The target, from the retrovirus-related Pol polyprotein of transposon TNT 1-94: MDNYPNISSYCQELKTLSDQLSNVGAPVSNQRLVLQLIAGLNENYDCVATFIQQRNPLPPFYEARSRLILEETRKAKQVTAIAIALLTPPSSPPTVPTMMPLPMDEI

The starting binder, a nanobody: QVQLQESGGGLVQSGGSLRLSCAASRNISDYNYMGWYRQAPGNQRELVASIRSGGTTHYVDSVKGRFTISRDIAENTVYLQMNSLNPEDTAVYYCKGSFVDDDEYASYWGKGTQVTVSS

Here is the predicted structure of the unmutated complex.
């Protein structure tokens, strides 16, 4: 999945390849498609991948996809929250002692 | 038929170590997923650690840094090294293995091994 911008694009490529194999008489079972989906995930999805793979039977591809997209959305919200916190000015004015218009030149 | 057999449980004092073994009758490289689970009396069986095809491991937060899952293909065995044990680790520990053959995803459980950690 490292060559894909998001989970959606990765899953679409897998589905397209699965459909192409089905069209030439070589269909891929759900179990094998889900295992291939998991095998291509990066380490940031190891927890979700483990909980999918521990199930018997494995979930349908669309359910596995939905769980991965949900995790991707959760991670994006966390990153957005961190970015907002970093871009928010401190509630008090910057401490001027280091910059005291003159940190090196005055004090 | 017995596919997975656990051993190595026992009584140990708090702070001690144990190594659990899960011997497989089928080649362990065939498993897409192998995991250790534990069940304390009155509780549900819970995942402790797992190893996926390709060697990627996963641990629940309560055991991270203390437990290590590994496999030895030559001995056809999956191990759980348990260090810094505390009484809350007391449970029956089960080995699970899952693999796909054709269109079926099959899972097998061992019978379990008792681990008891005294204060």
């Amino acid at each position: 999945m490292d060559n894909y911008p998001n989970i959606s694009s990765y899953c679409q490529e897998l589905k397209t390849l699965s459909d192409q194999l089905s069209n030439v008489g070589a269909p891929v079972s759900n179990q094998r498609l889900v295992l291939q989906l998991i095998a291509g995930l990066n380490e940031n999805y190891d927890c979700v991948a483990t909980f999918i793979q521990q199930r018997n039977p494995l979930p349908p591809f669309y359910e596995a996809r939905s769980r991965l997209i949900l995790e991707e959305t959760r991670k994006a919200k966390q990153v957005t929250a961190i970015a907002i916190a970093l871009l928010t000015p401190p509630s008090s004015p910057p401490t001027v002692p280091t910059m005291m218009p003159l940190p090196m030149d005055e004090i | 038929q017995v596919q997975l057999q656990e051993s190595g449980g026992g009584l140990v004092q708090s702070g001690g170590s144990l190594r659990l073994s899960c011997a497989a009758s089928r080649n362990i490289s065939d498993y897409n997923y192998m995991g250790w689970y534990r069940q304390a009396p009155g509780n549900q069986r819970e995942l402790v650690a797992s190893i996926r095809s390709g060697g990627t491991t996963h641990y629940v937060d309560s055991v991270k840094g203390r437990f290590t899952i590994s496999r030895d293909i030559a001995e056809n065995t999956v191990y759980l090294q348990m260090n810094s044990l505390n009484p809350e680790d007391t449970a029956v520990y089960y080995c699970k293995g899952s693999f796909v053959d054709d269109d079926e995803y099959a899972s097998y459980w061992g019978k379990g091994t008792q681990v008891t950690v005294s204060s």

The target site spans helical residues, including Leu35, Asp46, Gln53 and Gln54, and loop residues such as Ser29, Asn56 and Leu58. Numbering is sequential along each chain and follows no antibody scheme. All structures and binding effects here are computed predictions, with no laboratory measurement behind them. Mutations are made in the binder, each time in the best version so far, called the working design.

## Asn32Ala and Ser107Glu

Binder Asn32 in CDR1 rests against target Leu35, and its backbone hydrogen-bonds to target Gln53. Ser107 in CDR3 touches target Asn56. Is the Asn32Ala, Ser107Glu variant a weaker or stronger partner?

Much weaker, the prediction suggests, and it is dropped. No reliable bound arrangement emerges. Alanine may cover too little of the leucine, or glutamate may crowd the target loop.

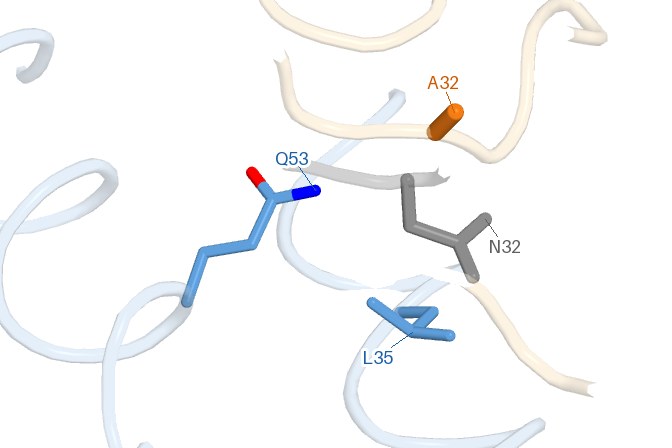
Asn32Ala beside target Leu35 and Gln53, with the old side chain gray, the new one orange and target residues blue. Each close-up shows one of several predicted models, with close polar atoms joined by dashes; the text follows the consensus of the predictions, so the two can differ.

## Tyr33His and Val100Leu

Binder Tyr33 in CDR1 lies against target Gln53 and Gln54, while Val100 in CDR3 meets target Leu35. Would Tyr33His with Val100Leu improve on the working design?

No, they are predicted to be roughly equal, so neither mutation is kept. Histidine touches both glutamines, perhaps because one flat ring can replace another. Leucine also reaches target Arg32, with no net benefit for the pair.

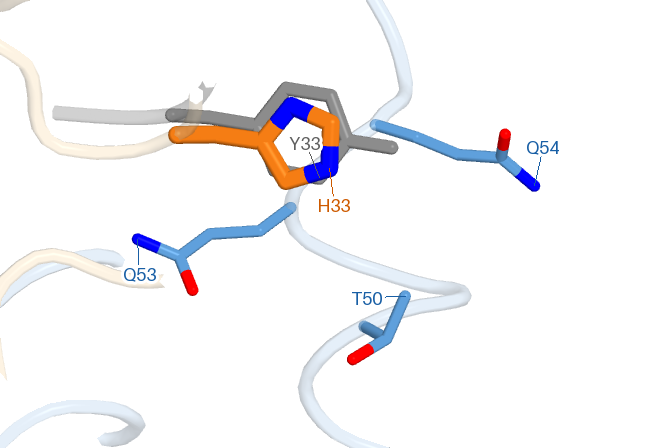
Tyr33His with target Thr50, Gln53 and Gln54.

## Asp103Glu

Binder Asp103 in CDR3 sits against target Ser29. Asp103Glu: good idea or bad idea for binding?

Bad idea; predicted binding drops, and aspartate stays. The variant cannot be placed confidently on the target. Since the charge is unchanged, the extra side-chain length is the likely difficulty.

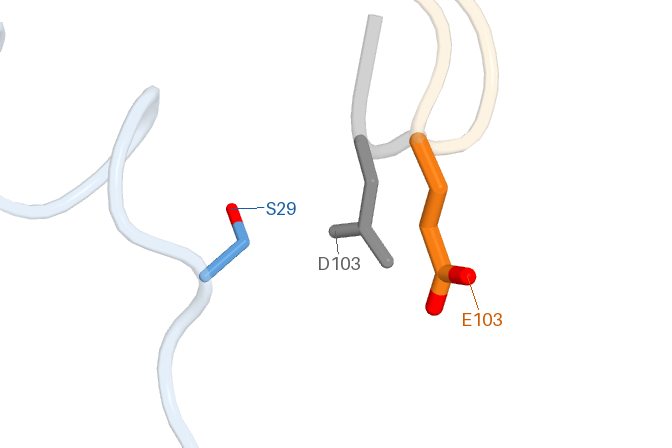
Asp103Glu overlaid on the working design's pose, near target Ser29.

## Asn32Ala and Tyr105Phe

Binder Asn32 contacts target Leu35 and Gln53. Tyr105 in CDR3 touches target Gln31, Asn56 and Leu58 and hydrogen-bonds to the backbone of target Gln53. Do Asn32Ala and Tyr105Phe make a weaker or stronger partner?

Far weaker, it appears from the model, which finds no dependable pose. The variant is discarded. Phenylalanine lacks the hydroxyl needed for tyrosine's hydrogen bond, but Asn32Ala has now featured in two large losses and could be responsible instead.

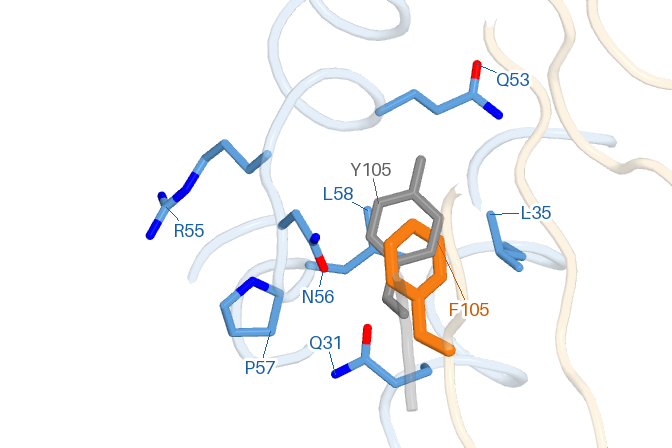
Tyr105Phe among target residues including Gln31, Gln53, Asn56 and Leu58.

## Tyr31Phe and Thr56Ile

Binder Tyr31 in CDR1 has no lasting contact with the target, and Thr56 in CDR2 only grazes target Asp46. Is the Tyr31Phe, Thr56Ile variant expected to be an improvement?

No, about equal, and the working design stands. Phenylalanine finds no regular partner, and isoleucine still just brushes the aspartate. Both lost hydroxyls seem dispensable.

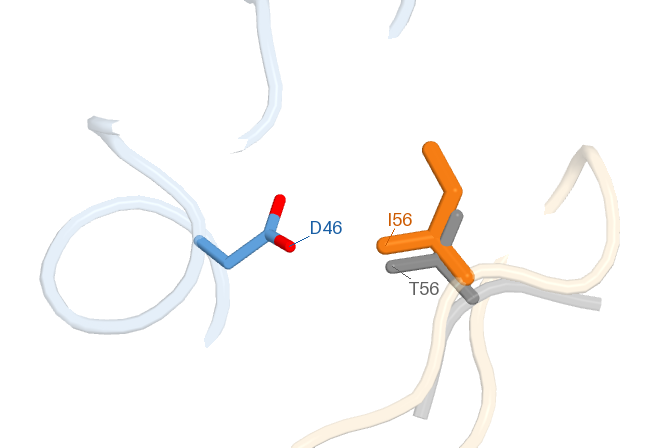
Thr56Ile near target Asp46.

## Phe99Tyr

Binder Phe99 belongs to CDR3 but makes no consistent contact with the target. Is Phe99Tyr a good or bad idea?

Neither, really. Computed binding holds steady, and phenylalanine stays. Tyrosine does not engage the target either, so its added hydroxyl probably has nothing to contribute.

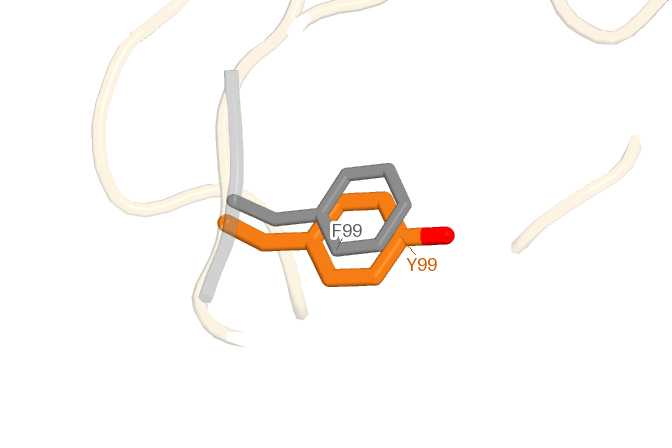
Phe99Tyr, with no target residue near enough to draw.

## Thr56Lys and Ser107Gly

Binder Thr56 skims target Asp46, and binder Ser107 leans on target Asn56. Is the Thr56Lys, Ser107Gly variant a weaker or stronger partner?

Stronger, by prediction, and it becomes the working design. Lysine lightly touches target Leu41 and Asp46, while glycine hardly meets target Asn56. Target Gln53 gains hydrogen bonds with binder Tyr31 and Ser53 but loses contact with binder Asn32 and Arg52; Asn32 also leaves target Leu35. A positive charge near the aspartate may help, as may extra room beside the target loop, but the two cannot be separated.

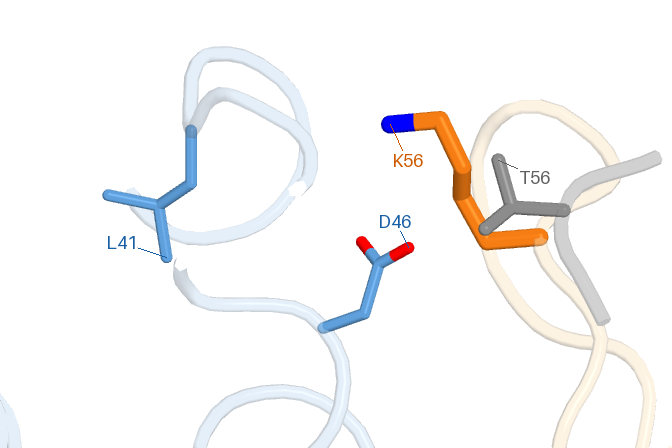
Thr56Lys with target Leu41 and Asp46.

## Ala106Val

Binder Ala106 in CDR3 makes only glancing contact with target Asn56. Is Ala106Val predicted to improve on the working design?

Yes, by a large margin, and it is carried forward. Valine's contact is just as faint, so it does not explain the gain. Elsewhere, binder Asn32 and Arg52 recover their lost contacts, Arg52 leaves target Ala49, and the backbones of binder Tyr31 and Ser53 release target Gln53. The branched side chain may steady CDR3 in a useful shape.

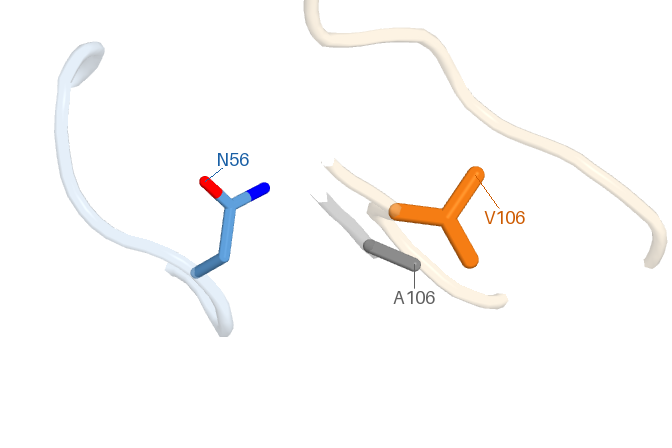
Ala106Val beside target Asn56.

## Asp103His and Tyr105Val

Binder Asp103 touches target Ser29 and now forms a salt bridge with target Arg32. Binder Tyr105 nestles among target Gln31, Leu35, Gln53, Arg55, Asn56 and Leu58, hydrogen-bonding through both hydroxyl and backbone. Asp103His with Tyr105Val: good idea or bad?

Bad idea; modelled binding falls sharply, no convincing pose remains, and both mutations are dropped. Valine is probably too short to fill the ring's place, though losing the negative charge may contribute.

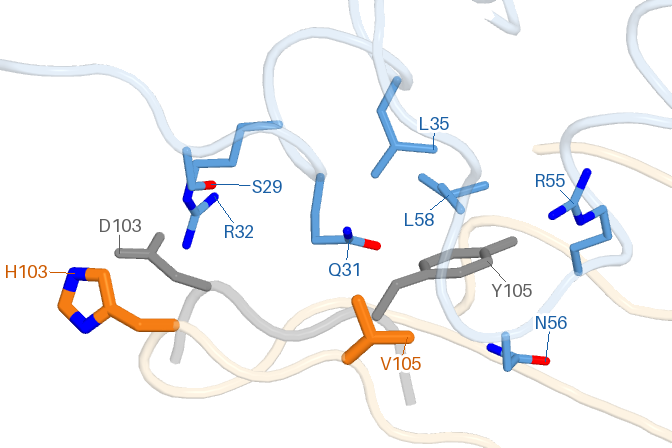
Tyr105Val and Asp103His overlaid on the working design's pose, near target residues including Ser29, Arg32, Leu35 and Asn56.

## Ser50Trp

Binder Ser50 in CDR2 scarcely reaches target Thr50. Does Ser50Trp make a weaker or stronger partner?

Much weaker, according to the model, so serine stays. Tryptophan hydrogen-bonds to target Thr50 and presses against it and target Gln53. However, binder Asn32 and Arg52 lose their hold on that glutamine, and binder Lys56 loses a hydrogen bond to the backbone of target Leu41. The bulky ring seems to displace more valuable contacts than it makes.

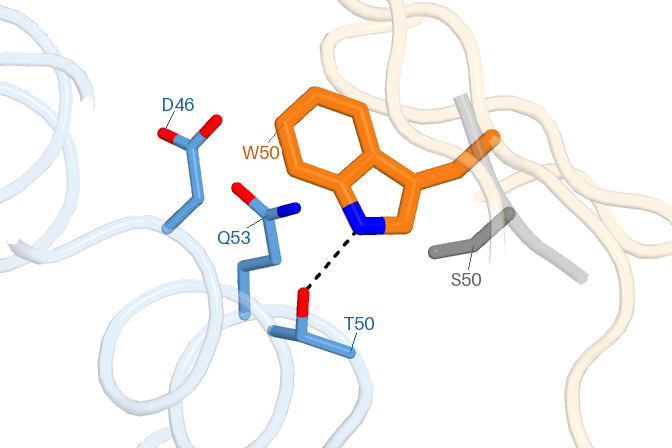
Ser50Trp with target Asp46, Thr50 and Gln53.

## Asn32Met and Gly107Gln

Binder Asn32 touches target Leu35 and bonds through its backbone to target Gln53, while binder Gly107 brushes target Asn56. Would Asn32Met with Gly107Gln be an improvement?

No, a large predicted step backward, and neither is kept. Methionine retains the leucine contact but loses the backbone bond. Glutamine lies against target Asn56 and hydrogen-bonds to the backbone of target Arg55, while binder Lys96 and Ser98 lose their hydrogen bonds to that asparagine. Either disruption could account for the loss.

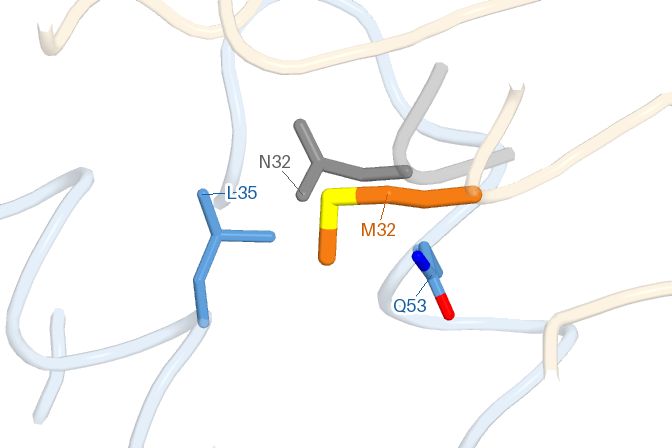
Asn32Met beside target Leu35 and Gln53.

## Asp103Thr

Binder Asp103 meets target Ser29 and pairs with the charge of target Arg32. Is Asp103Thr good or bad for binding?

Neither, really. Predicted affinity holds, and aspartate stays. Threonine keeps the serine contact without the salt bridge, and the backbone of binder Asp102 gains a hydrogen bond to target Arg32. That bond may compensate, or the salt bridge may be worth little.

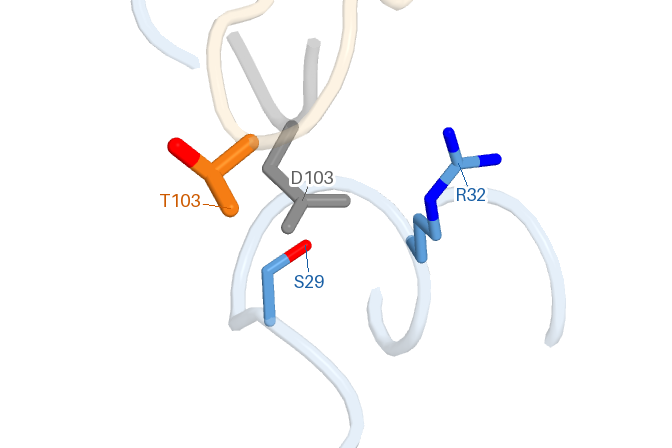
Asp103Thr with target Ser29 and Arg32.

## Glu104Thr and Val106Tyr

In CDR3, binder Glu104 grazes target Gln31, and binder Val106 grazes target Asn56. Is the Glu104Thr, Val106Tyr variant a weaker or stronger partner?

Far weaker in the prediction, with no trustworthy pose, and it is set aside. Such faint original contacts explain little. The mutations flank binder Tyr105, so either might disturb how its ring is presented.

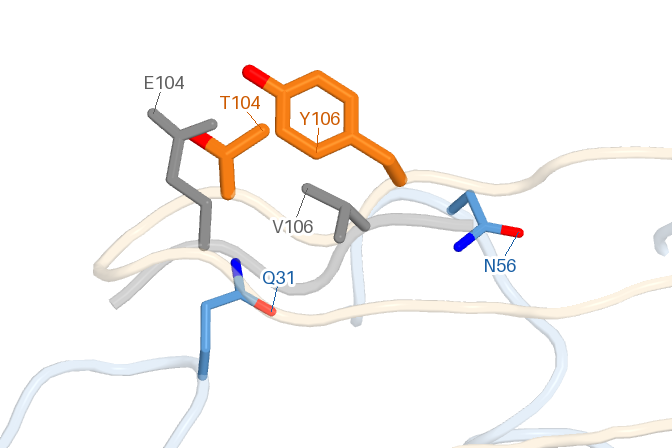
Val106Tyr and Glu104Thr with target Gln31 and Asn56.

## Val100Ile and Gly107Asp

Binder Val100 rests on target Arg32 and Leu35, and binder Gly107 just reaches target Asn56. Are Val100Ile and Gly107Asp together expected to improve binding?

No, they are a step backward and are not retained. Isoleucine adds contact with target Gln31, which binder Tyr105 stops packing against. Aspartate touches and hydrogen-bonds to target Asn56, but binder Lys96 and Ser98 again lose their bonds to it. A side chain at binder position 107 may compete with that network.

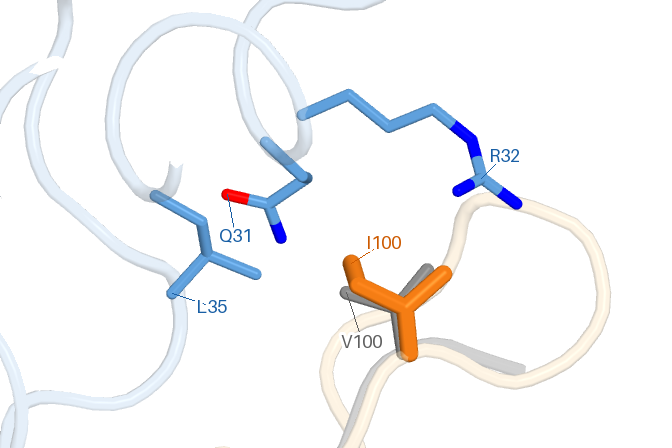
Val100Ile with target Gln31, Arg32 and Leu35.

## Asn32Tyr and Val100Leu

Binder Asn32 contacts target Leu35 and Gln53, while binder Val100 contacts target Arg32 and Leu35. Asn32Tyr with Val100Leu: good idea or bad?

Good idea; predicted affinity rises, and both join the working design. The new residues keep those contacts, including the backbone bond to target Gln53. Binder Asp103 now also packs against target Arg32, and the backbone of binder Tyr105 bonds to target Gln31. The larger side chains may cover target Leu35 more fully, though neither mutation is tested alone.

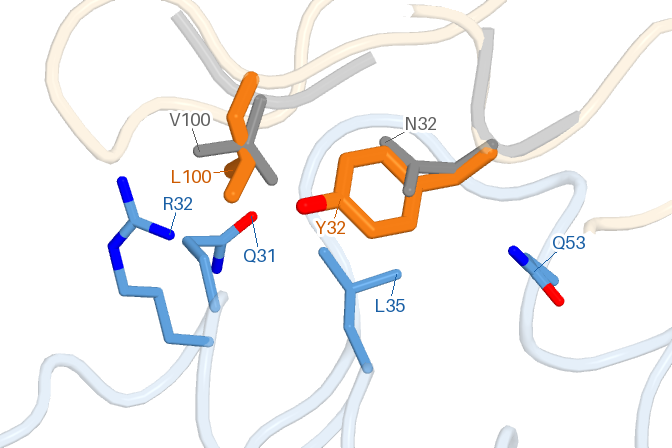
Val100Leu and Asn32Tyr with target Gln31, Arg32, Leu35 and Gln53.

## Tyr33Lys and Leu100Phe

Binder Tyr33 lies along target Gln53 and Gln54, and binder Leu100 against target Arg32 and Leu35. Do Tyr33Lys and Leu100Phe make a weaker or stronger partner?

Much weaker, the computation suggests, and the variant is discarded. Its placement on the target is uncertain. Lysine offers the glutamines no flat ring, and phenylalanine may be too bulky for leucine's space; either could matter.

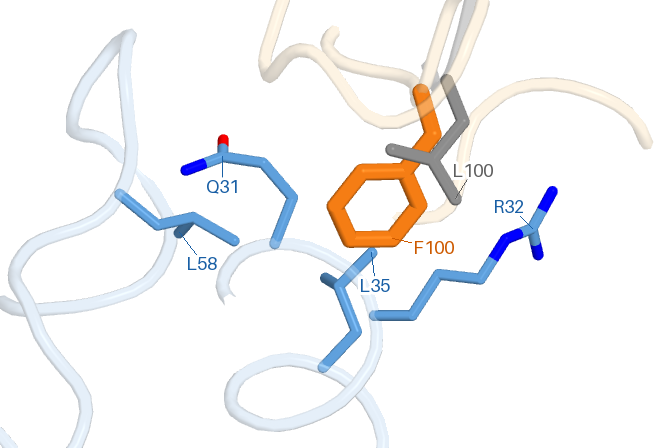
Leu100Phe overlaid on the working design's pose, with target Gln31, Arg32, Leu35 and Leu58.

## Glu104Thr and Tyr105Met

Binder Glu104 brushes target Gln31. Binder Tyr105 lies between target Leu35 and the loop carrying Leu58, hydrogen-bonding with target Gln31, Gln53 and Asn56. Would Glu104Thr with Tyr105Met improve on the working design?

No, it is a large predicted step backward and is dropped. Threonine makes no lasting contact, and methionine touches only target Asn56 and Pro57. Binder Tyr32 and Leu100 gain packing contacts, but Tyr32 loses its bond to target Gln53, as does binder Lys96 to target Asn56. Losing tyrosine's ring and hydrogen bonds is a plausible cause, although Glu104Thr may share the blame.

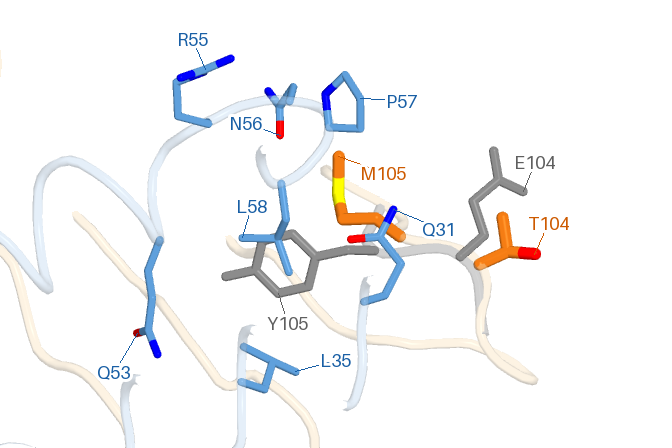
Tyr105Met and Glu104Thr among target residues including Gln31, Gln53, Asn56 and Pro57.

## The resulting design

The best design overall carries Asn32Tyr, Thr56Lys, Val100Leu, Ala106Val and Ser107Gly. It is predicted to bind far better than the starting nanobody, with a confidently modelled interface.

Its sequence: QVQLQESGGGLVQSGGSLRLSCAASRNISDYYYMGWYRQAPGNQRELVASIRSGGKTHYVDSVKGRFTISRDIAENTVYLQMNSLNPEDTAVYYCKGSFLDDDEYVGYWGKGTQVTVSS

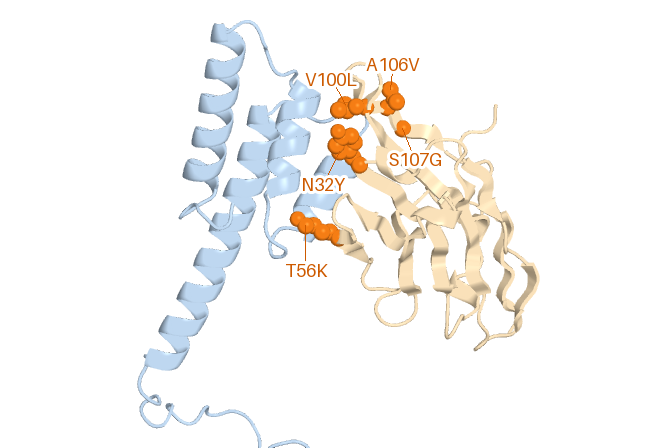
The final complex, with the target pale blue, the binder pale orange and the mutated side chains as orange spheres.

## What does this target want from a binder?

The predictions favor tyrosine at binder position 105, with its ring between helix and loop and its hydroxyl reaching the backbone of target Gln53. Every replacement accompanies a large loss, though always alongside another mutation. Next to it, they favor valine at 106, the only mutation shown to help by itself, and glycine at 107, which seems to leave binder Lys96 and Ser98 free to bond with target Asn56.

Over target Leu35, the preferred binder pair is Tyr32 and Leu100. A ring appears to suit binder position 33, and a short polar residue, aspartate or threonine, suits 103. In CDR2, Arg52 pairs with target Asp46, Lys56 bonds to the backbone of target Leu41, and His58 rests on target Cys47 and Thr50. Binder Tyr37 and Lys96 hydrogen-bond with target Gln54.

The predictions discourage tryptophan at binder position 50 and glutamate at 103. Paired mutations also cast doubt on alanine or methionine at 32, lysine at 33, aromatic rings at 100 or 106, threonine at 104, and aspartate, glutamate or glutamine at 107. Above all, they favor preserving the hydrogen bonds around target Gln53 and Asn56 over adding bulk that displaces them.